This is the target, a nuclear transport factor 2 family protein from the Streptomyces griseus group: MDPEVAPDTEPAPSLAELAARLVALTARVTELEDELAVRRLIASYGPAVDSGDAAAAGALWTQDAVYDMDVGVLHGSAGISNMVLGTTHQEIIGGGSAHNIGPALIEVEGGRATAVTYSQIFRGDGDSGFYVWRIAANRWELVRNESGWRIAGRLTRLLDGREEAREILGGAVR
This is the starting binder, a minibinder of 81 residues: MSKAEIAKKVLKVIEKNVKDPEVRKAFLEALKEVAEDREKPVETPYDFLRYFWSRVRERKVLGKAVEQVRNASEELIELFF

The two are predicted to dock like this:
């Protein structure tokens, strides 16, 4: 006679069923943790570049990353660090700036993620005011490696009425 | 800075950094299109480069000679921004 008694209407799960549920729950927790980590990574871009910390900004990216902008392409953590150290960027932050990244629409699959955000660059006007300099749509590609999550790609296009930027946004909601 | 002055500076960057014949041809054709286009206003280096890179992307060469493309892009950004 089995000393364990299951309820009449709910048989007890087997050890195999419990093991399967634990695997599924663990996978779900990992996915949620990965989404939070990706969100933090994307949100870190603005503070890193606006603080002028070239090493911190570069460290967010993989060595072979591609940052594809309307005006050109930057490559890898080194390309990002060099941009932050550059005269143009230093003048921008010296006059007051915020590289604002909007809320991310994130999809995680294993050790890879994609995301879509708005972004705005606010600049000081030389007085006590600020203005919106650029507004863009962004598609991000992110990867998890031994050091954590890193930006592997970013495609940025100005929302200036041309279709390319709108297609980035539309892709995220379809 | 005039459209012609911007185009001259872009040409020098291409000549310095882009040696692959296929990529170089695409860059020079893109440059010619932007420099000769009278219908689109090009009032700043930003507008010129945005238009230039749009034309380069259409030619599907960015995956070729990646290091040369990177060097050209980085120098153009430093030169004008």
């Amino acid at each position: 006679m089995d000393p364990e008694v299951a309820p009449d209407t709910e048989p007890a799960p087997s050890l195999a069923e419990l093991a399967a549920r634990l695997v599924a729950l663990t996978a779900r927790v990992t996915e949620l943790e990965d989404e939070l980590a990706v969100r933090r990574l994307i949100a870190s871009y603005g503070p890193a570049v606006d603080s002028g910390d070239a090493a911190a900004a570069g460290a967010l990216w993989t060595q072979d990353a591609v940052y594809d902008m309307d005006v050109g392409v930057l490559h890898g953590s080194a390309g990002i660090s060099n941009m932050v150290l550059g005269t143009t960027h230093q003048e921008i932050i010296g006059g007051g700036s915020a590289h604002n990244i909007g809320p991310a629409l994130i999809e995680v699959e294993g050790g890879r993620a994609t995301a879509v955000t708005y972004s705005q660059i606010f600049r000081g006007d030389g007085d006590s005011g600020f203005y919106v300099w650029r507004i863009a749509a962004n598609r991000w590609e992110l990867v998890r490696n031994e050091s954590g999550w890193r930006i592997a790609g970013r495609l940025t296009r100005l929302l200036d009425g041309r279709e390319e930027a709108r297609e980035i946004l539309g892709g995220a909601v379809r | 800075m005039s459209k012609a002055e911007i185009a001259k500076k872009v040409l020098k960057v291409i000549e310095k950094n882009v040696k692959d014949p296929e990529v170089r041809k695409a860059f020079l054709e893109a440059l010619k299109e932007v420099a000769e286009d009278r219908e689109k206003p090009v009032e700043t280096p930003y507008d010129f480069l945005r238009y230039f890179w749009s034309r380069v992307r259409e030619r599907k060469v960015l995956g070729k000679a990646v290091e040369q493309v990177r060097n050209a892009s980085e120098e153009l950004i430093e030169l004008f921004f």

The site centers on a target strand running from Met69 to His75, with Val71 in the middle. Around it lie Arg134, Arg157 and Leu158 on neighboring strands, Asp160 and Arg162 in loops, and Thr88 and Glu164 in helices. The binder covers this surface with its third and fourth helices and its C-terminal tail. Structures and outcomes here are computed, not measured: each effect comes from comparing how a structure prediction model rates the interfaces. Each round tests substitutions on the running best, which changes only when a variant is predicted to improve on it.

What happens when tyrosine 46 to phenylalanine and leucine 49 to isoleucine are made together, both in helix 3? Predicted affinity is about level, so the running best stays. Tyr46 lies against the target's Val71, Arg134 and Leu158; Phe46 keeps all three and adds Asp70. Ile49 still meets Val71, as Leu49 does. Similar size and greasiness probably explain the small effect.

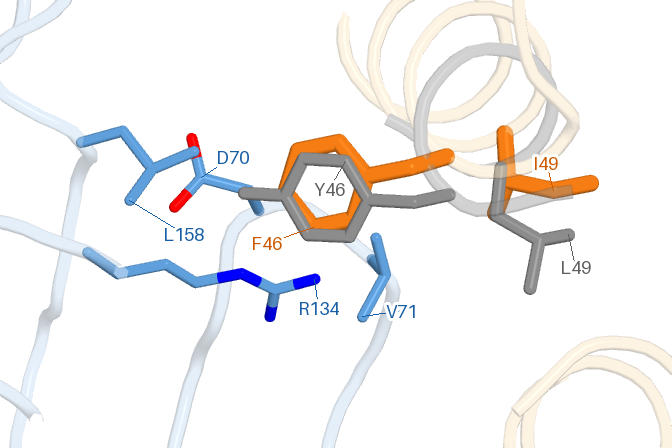
Tyrosine 46 to phenylalanine and leucine 49 to isoleucine, with the old side chains gray, the new ones orange and the target's Asp70, Val71, Arg134 and Leu158 blue. These views use one predicted model apiece and draw its polar contacts as dashes; the text follows the consensus of the predictions, so the two can differ.

What does leucine 49 to tyrosine do alone, at the same helix 3 position? Predicted affinity decreases, and the substitution is dropped. Leu49 rests on the target's Val71, whereas the model cannot place Tyr49 reliably. The larger, more polar side chain may suit this greasy contact less well.

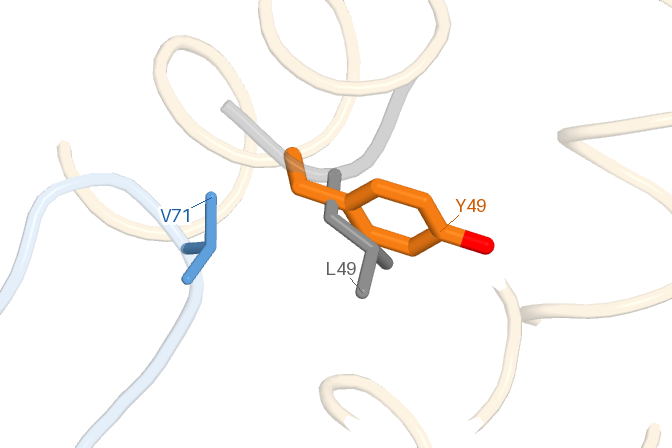
Leucine 49 to tyrosine beside the target's Val71.

How does the design respond to tyrosine 46 to lysine in helix 3 with glutamate 74 to glycine in helix 4? The modelled interaction gets weaker, and neither is kept. Tyr46 touches Val71, Arg134 and Leu158 of the target, and Glu74 touches Leu74; neither replacement has a dependable position. A charged lysine is plausibly a poor stand-in for an aromatic ring here, though the pair cannot be separated.

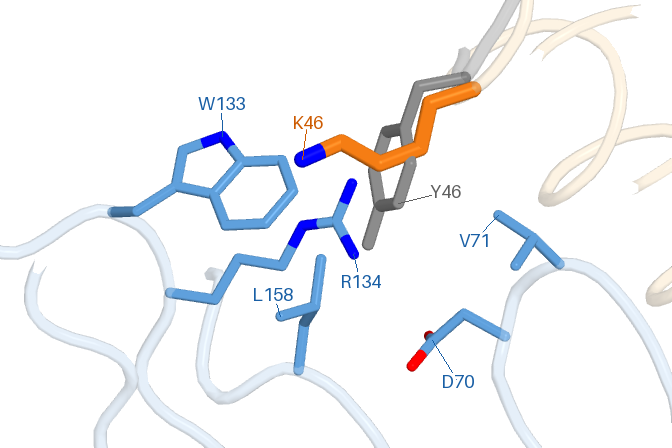
Tyrosine 46 to lysine, laid onto the earlier design's pose, near the target's Asp70, Val71, Trp133, Arg134 and Leu158.

Can arginine 57 to serine, in helix 3, and arginine 70 to valine, in helix 4, be made together? They are expected to hurt, and the running best is unchanged. Arg57 forms a salt bridge with the target's Asp68 and a hydrogen bond to the backbone of Met69, while Arg70 lies on His75. Neither new side chain is placed with confidence. Both lack a charge, so the salt bridge at least cannot be remade.

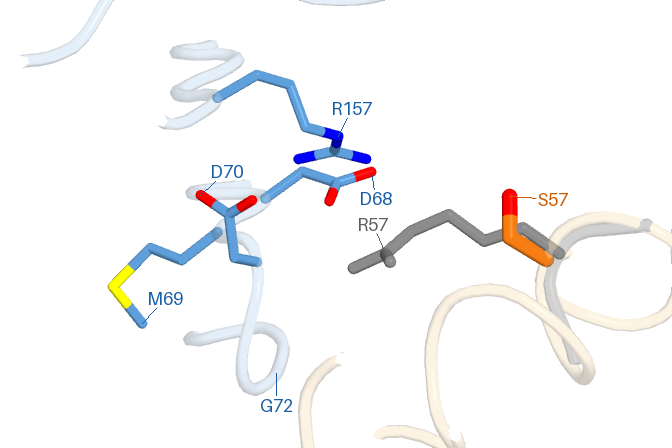
Arginine 57 to serine, laid onto the earlier design's pose, near the target's Asp68, Met69, Asp70, Gly72 and Arg157.

What follows from arginine 70 to histidine and serine 73 to tryptophan, both in helix 4? Predicted affinity is lower, so both are set aside. Arg70 covers the target's His75, and Ser73 touches Val73 and hydrogen-bonds to its backbone. The model finds no trustworthy position for either replacement. Tryptophan is much larger than serine and may not fit the same space.

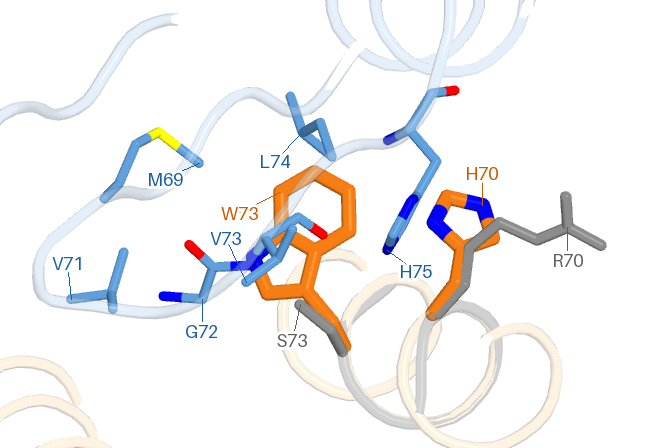
Serine 73 to tryptophan and arginine 70 to histidine, laid onto the earlier design's pose, near the target's Met69, Val71, Gly72, Val73, Leu74 and His75.

What if tyrosine 46 becomes alanine in helix 3 and glutamate 74 becomes aspartate in helix 4? The pair is expected to hurt, and the running best stands. Tyr46's contacts with Val71, Arg134 and Leu158, and Glu74's with Leu74, give way to uncertain placements. Alanine is probably too small to cover what the tyrosine covers, but aspartate's share is unknown.

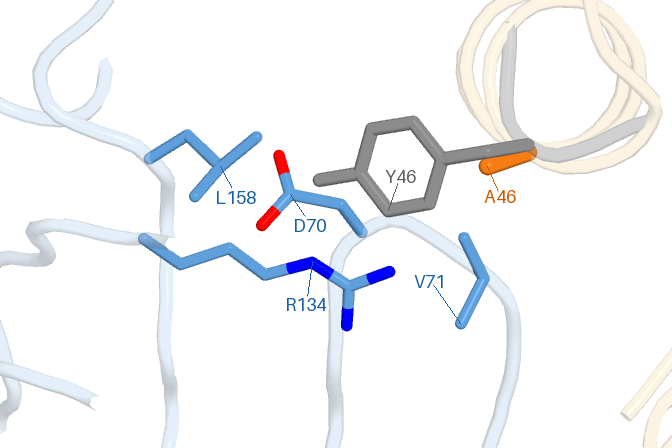
Tyrosine 46 to alanine, laid onto the earlier design's pose, near the target's Asp70, Val71, Arg134 and Leu158.

Next come serine 54 to tyrosine in helix 3 and isoleucine 77 to methionine in helix 4: what do they do? Predicted affinity increases, and both are carried forward. Ser54 has no steady partner, while Tyr54 lies on the target's Arg162. Residue 77 shifts from Gly72 to Val71. Tyr46 gains a hydrogen bond to Arg134 and Arg50 reaches Leu158, though Arg57 loses its salt bridge with Asp68 and Ser73 its packing on Val73. The added surface at position 54 may help, but the two substitutions are not tested apart.

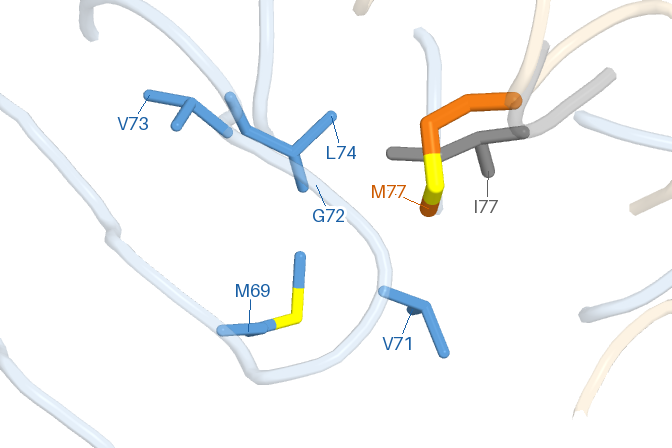
Isoleucine 77 to methionine near the target's Met69, Val71, Gly72, Val73 and Leu74.

On this new background, what does serine 73 to asparagine do in helix 4? Predicted affinity is far higher, and Asn73 joins the running best. Ser73 already hydrogen-bonds to the backbone of the target's Val73; Asn73 keeps that bond and also packs against the residue. Asparagine is larger yet still polar, which likely lets it do both. Met77 gains Gly72, while Trp53 loses it.

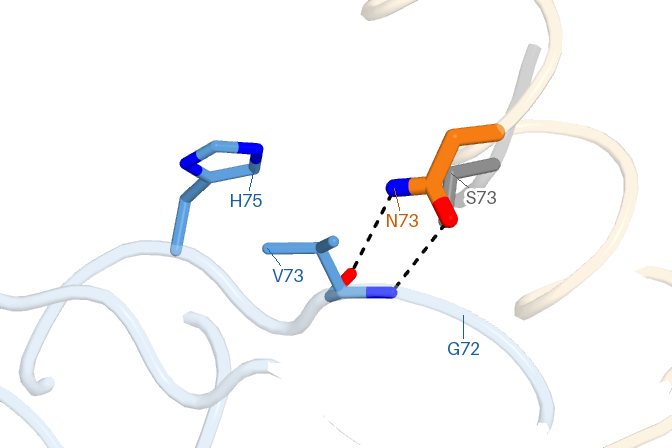
Serine 73 to asparagine near the target's Gly72, Val73 and His75.

What comes of tyrosine 54 to alanine in helix 3, paired with glutamate 74 to aspartate in helix 4? The modelled interaction gets stronger, and both are kept. Yet Tyr54 gives up hydrogen bonds to the target's Asp70 and Asp160, with Ala54 touching only Arg162. Residue 74 has only faint contacts before and after. Elsewhere, Arg57 now packs on Arg157, Met77 loses Leu74, and the tail's backbone hydrogen bond to Thr88 passes from Phe80 to Phe81. These changes do not clearly explain the gain.

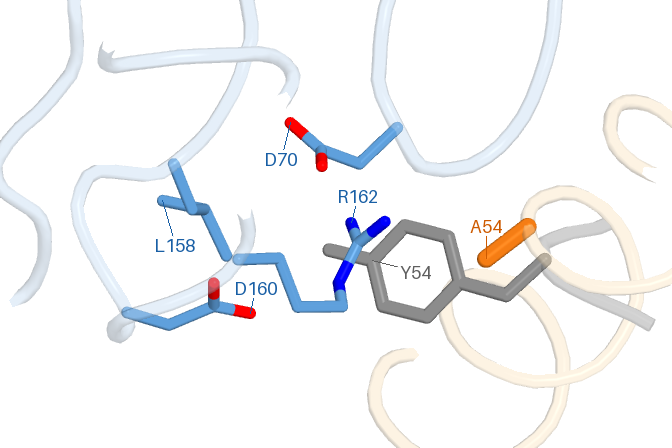
Tyrosine 54 to alanine near the target's Asp70, Leu158, Asp160 and Arg162.

How do arginine 50 to lysine in helix 3 and arginine 70 to glutamine in helix 4 fare? Predicted affinity falls sharply, and neither is adopted. Arg50 packs on the target's Asp70 and Leu158 and forms a salt bridge with Asp160; Arg70 lies on His75. Both replacements lack a settled position. Lysine keeps the positive charge, so charge alone may not be enough at position 50, if that substitution contributes to the loss.

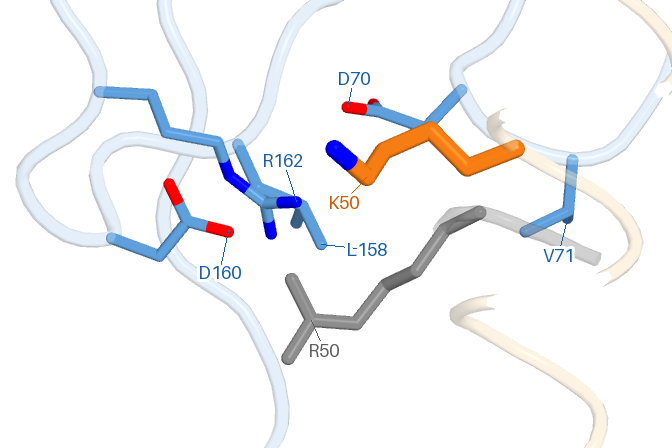
Arginine 50 to lysine near the target's Asp70, Val71, Leu158, Asp160 and Arg162.

Would alanine 54 to aspartate in helix 3 and asparagine 73 to phenylalanine in helix 4 serve the binder? They are expected to hurt badly, and the running best holds. Ala54 touches the target's Arg162, and Asn73 packs on Val73 while hydrogen-bonding to its backbone. Neither new residue is confidently placed. Phenylalanine's side chain cannot make that hydrogen bond, a likely part of the cost.

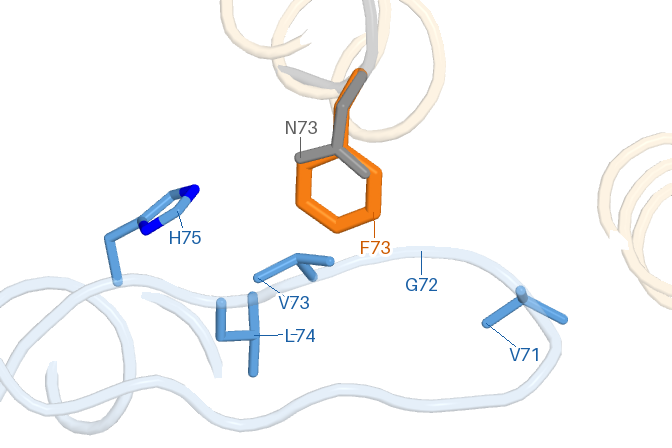
Asparagine 73 to phenylalanine, laid onto the earlier design's pose, near the target's Val71, Gly72, Val73, Leu74 and His75.

What is the effect of arginine 57 to tyrosine in helix 3 with phenylalanine 81 to serine in the C-terminal tail? Predicted affinity is far lower, and both are discarded. Arg57 now pairs with the target's Glu164 and packs on Arg157, despite like charges nearby. Phe81 packs on Val71, and its backbone hydrogen-bonds to Thr88. Both replacements are poorly defined in the model. Tyrosine cannot supply arginine's positive charge, and serine offers little greasy surface.

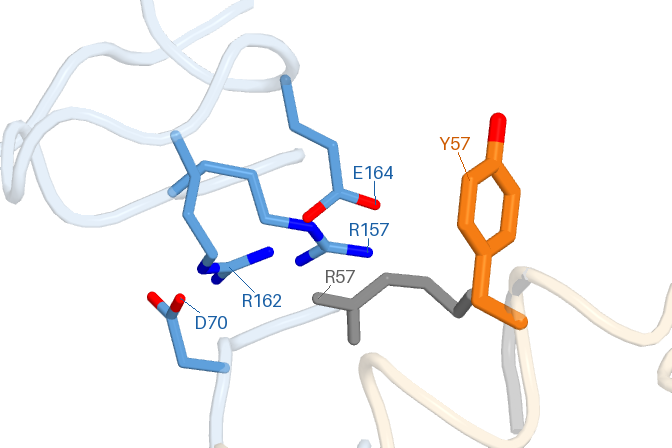
Arginine 57 to tyrosine, laid onto the earlier design's pose, near the target's Asp70, Arg157, Arg162 and Glu164.

Can helix 3 take arginine 50 to tryptophan and arginine 57 to tyrosine at once? The modelled interaction becomes much weaker, so the running best remains. Arg50's salt bridge is with the target's Asp160, and Arg57's is with Glu164. Neither aromatic replacement finds a dependable position, and neither carries the positive charge these acidic partners probably favor.

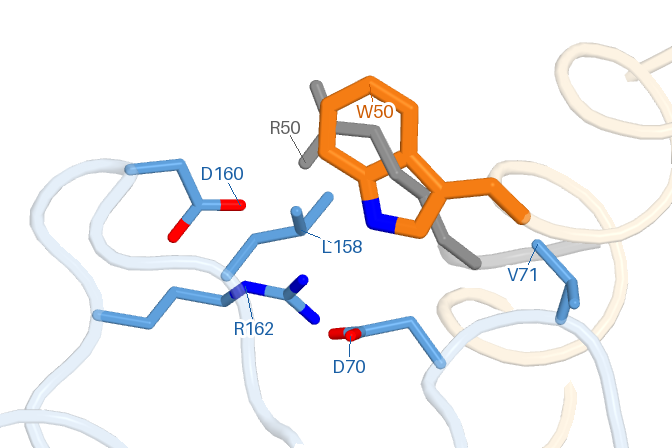
Arginine 50 to tryptophan near the target's Asp70, Val71, Leu158, Asp160 and Arg162.

What about tyrosine 46 to tryptophan and leucine 49 to phenylalanine, again in helix 3? Predicted affinity drops, and neither is retained. Tyr46 packs on the target's Val71, Arg134 and Leu158 and hydrogen-bonds to Arg134; Trp46 moves to Val71 and Trp133. Phe49 still meets Val71, and Met77 gains Leu74, but Arg50 loses Leu158. The bulkier pair may disturb the fit, with no way to apportion the blame.

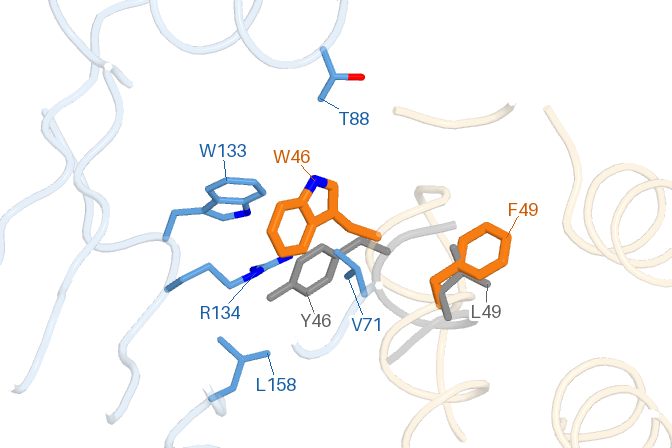
Tyrosine 46 to tryptophan and leucine 49 to phenylalanine near the target's Val71, Thr88, Trp133, Arg134 and Leu158.

And tyrosine 46 to isoleucine, tested alone? It is expected to hurt, and Tyr46 stays. Its packing and its hydrogen bond to the target's Arg134 are replaced by faint touches on Val71, Thr88, Trp133 and Arg134. Met77's new contact with Leu74 does not make up for this. Isoleucine is smaller and has no aromatic ring, which probably leaves the surface less well covered.

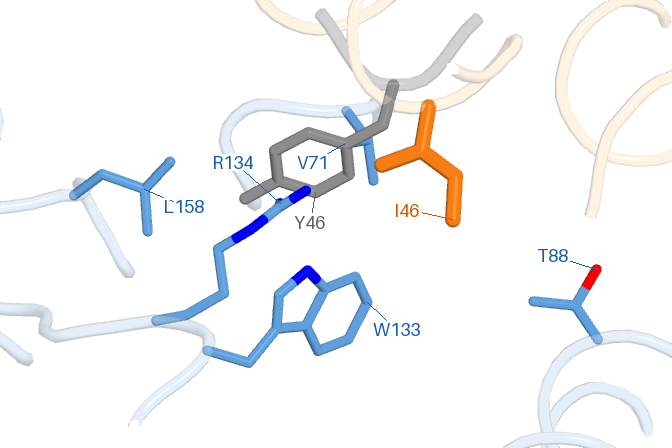
Tyrosine 46 to isoleucine near the target's Val71, Thr88, Trp133, Arg134 and Leu158.

How does the interface take tryptophan 53 to arginine in helix 3 and phenylalanine 81 to tyrosine in the tail? Predicted affinity is much lower, and the running best is untouched. Trp53 packs on the target's Val71 and hydrogen-bonds to its backbone, whereas Arg53 packs only on Gly72. Tyr81 reaches Met69, Val71 and Met83, but the backbone bond to Thr88 is gone. Trading a broad aromatic for a charged chain beside Val71 is a plausible cause, though the pair is not separated.

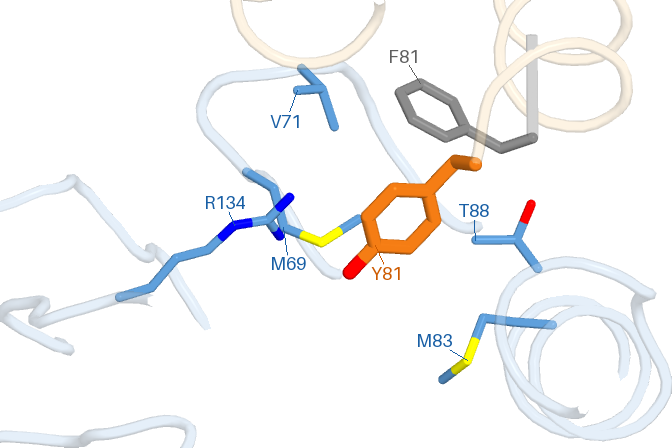
Phenylalanine 81 to tyrosine near the target's Met69, Val71, Met83, Thr88 and Arg134.

What do tyrosine 46 to phenylalanine in helix 3 and alanine 65 to serine, in the loop before helix 4, do together? Predicted affinity rises, and both enter the running best. Phe46 packs only on the target's Val71, giving up Arg134 and Leu158, while residue 65 has no steady contact either way. Met77 regains Leu74. The contacts do not account for the improvement, and neither substitution can be credited alone.

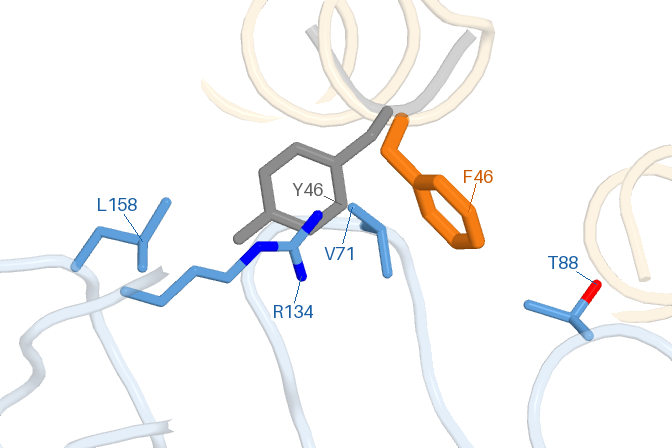
Tyrosine 46 to phenylalanine near the target's Val71, Thr88, Arg134 and Leu158.

Does proline 41 to asparagine, in a loop, with arginine 70 to lysine, in helix 4, shift the balance? Predicted affinity is essentially unchanged, so the running best is kept. Residue 41 has no steady target contact before or after, and Lys70 still packs on His75, as Arg70 does. Lysine is also long and positively charged, which may be why it substitutes smoothly.

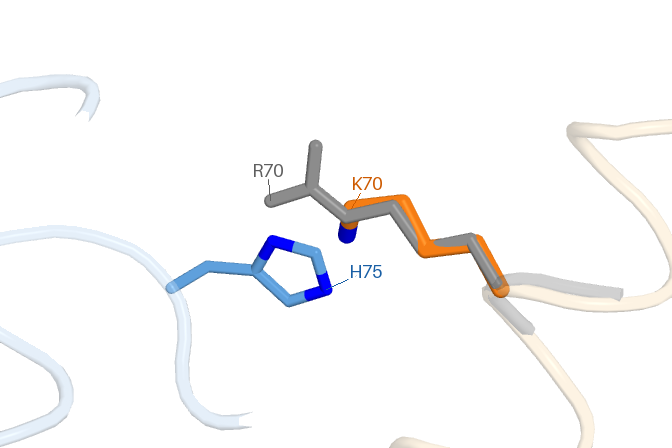
Arginine 70 to lysine near the target's His75.

The overall best is therefore the design from the round that brings in Phe46 and Ser65. It also carries Ala54, Asn73, Asp74 and Met77, and its predicted affinity is far higher than the starting design's: MSKAEIAKKVLKVIEKNVKDPEVRKAFLEALKEVAEDREKPVETPFDFLRYFWARVRERKVLGKSVEQVRNANDELMELFF

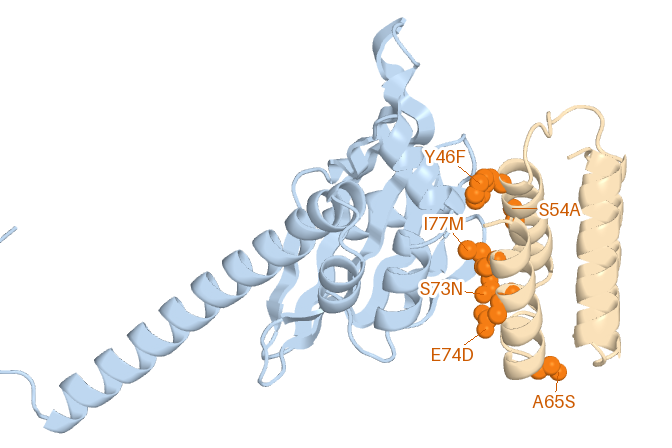
The whole final complex, with the target pale blue, the binder pale orange and the side chains that differ from the start shown as orange spheres.

What, then, does this target want from a binder? The predictions favor a greasy center over Val71, built from an aromatic at 46, leucine at 49, tryptophan at 53 and methionine at 77. Phenylalanine serves at 46, while lysine, alanine, tryptophan and isoleucine all accompany losses; only isoleucine is tested there alone. At 49, tyrosine alone is unfavorable, while isoleucine appears tolerable. At 73, asparagine is the clearest gain, since it is tested by itself: a mid-sized polar side chain that packs on Val73 and bonds to its backbone, where tryptophan and phenylalanine accompany losses.

Around that center, the predictions favor arginine at 50 and 57, facing Asp160 and Glu164, and a long, positively charged residue at 70, over His75. Phenylalanine at 81 also looks worth keeping. The evidence for 50, 53, 57, 70 and 81 comes from paired substitutions, so each one's own weight remains uncertain. What to avoid, by these predictions, is oversized side chains at 73, loss of the arginines facing acidic residues, and charge in place of the aromatics over Val71.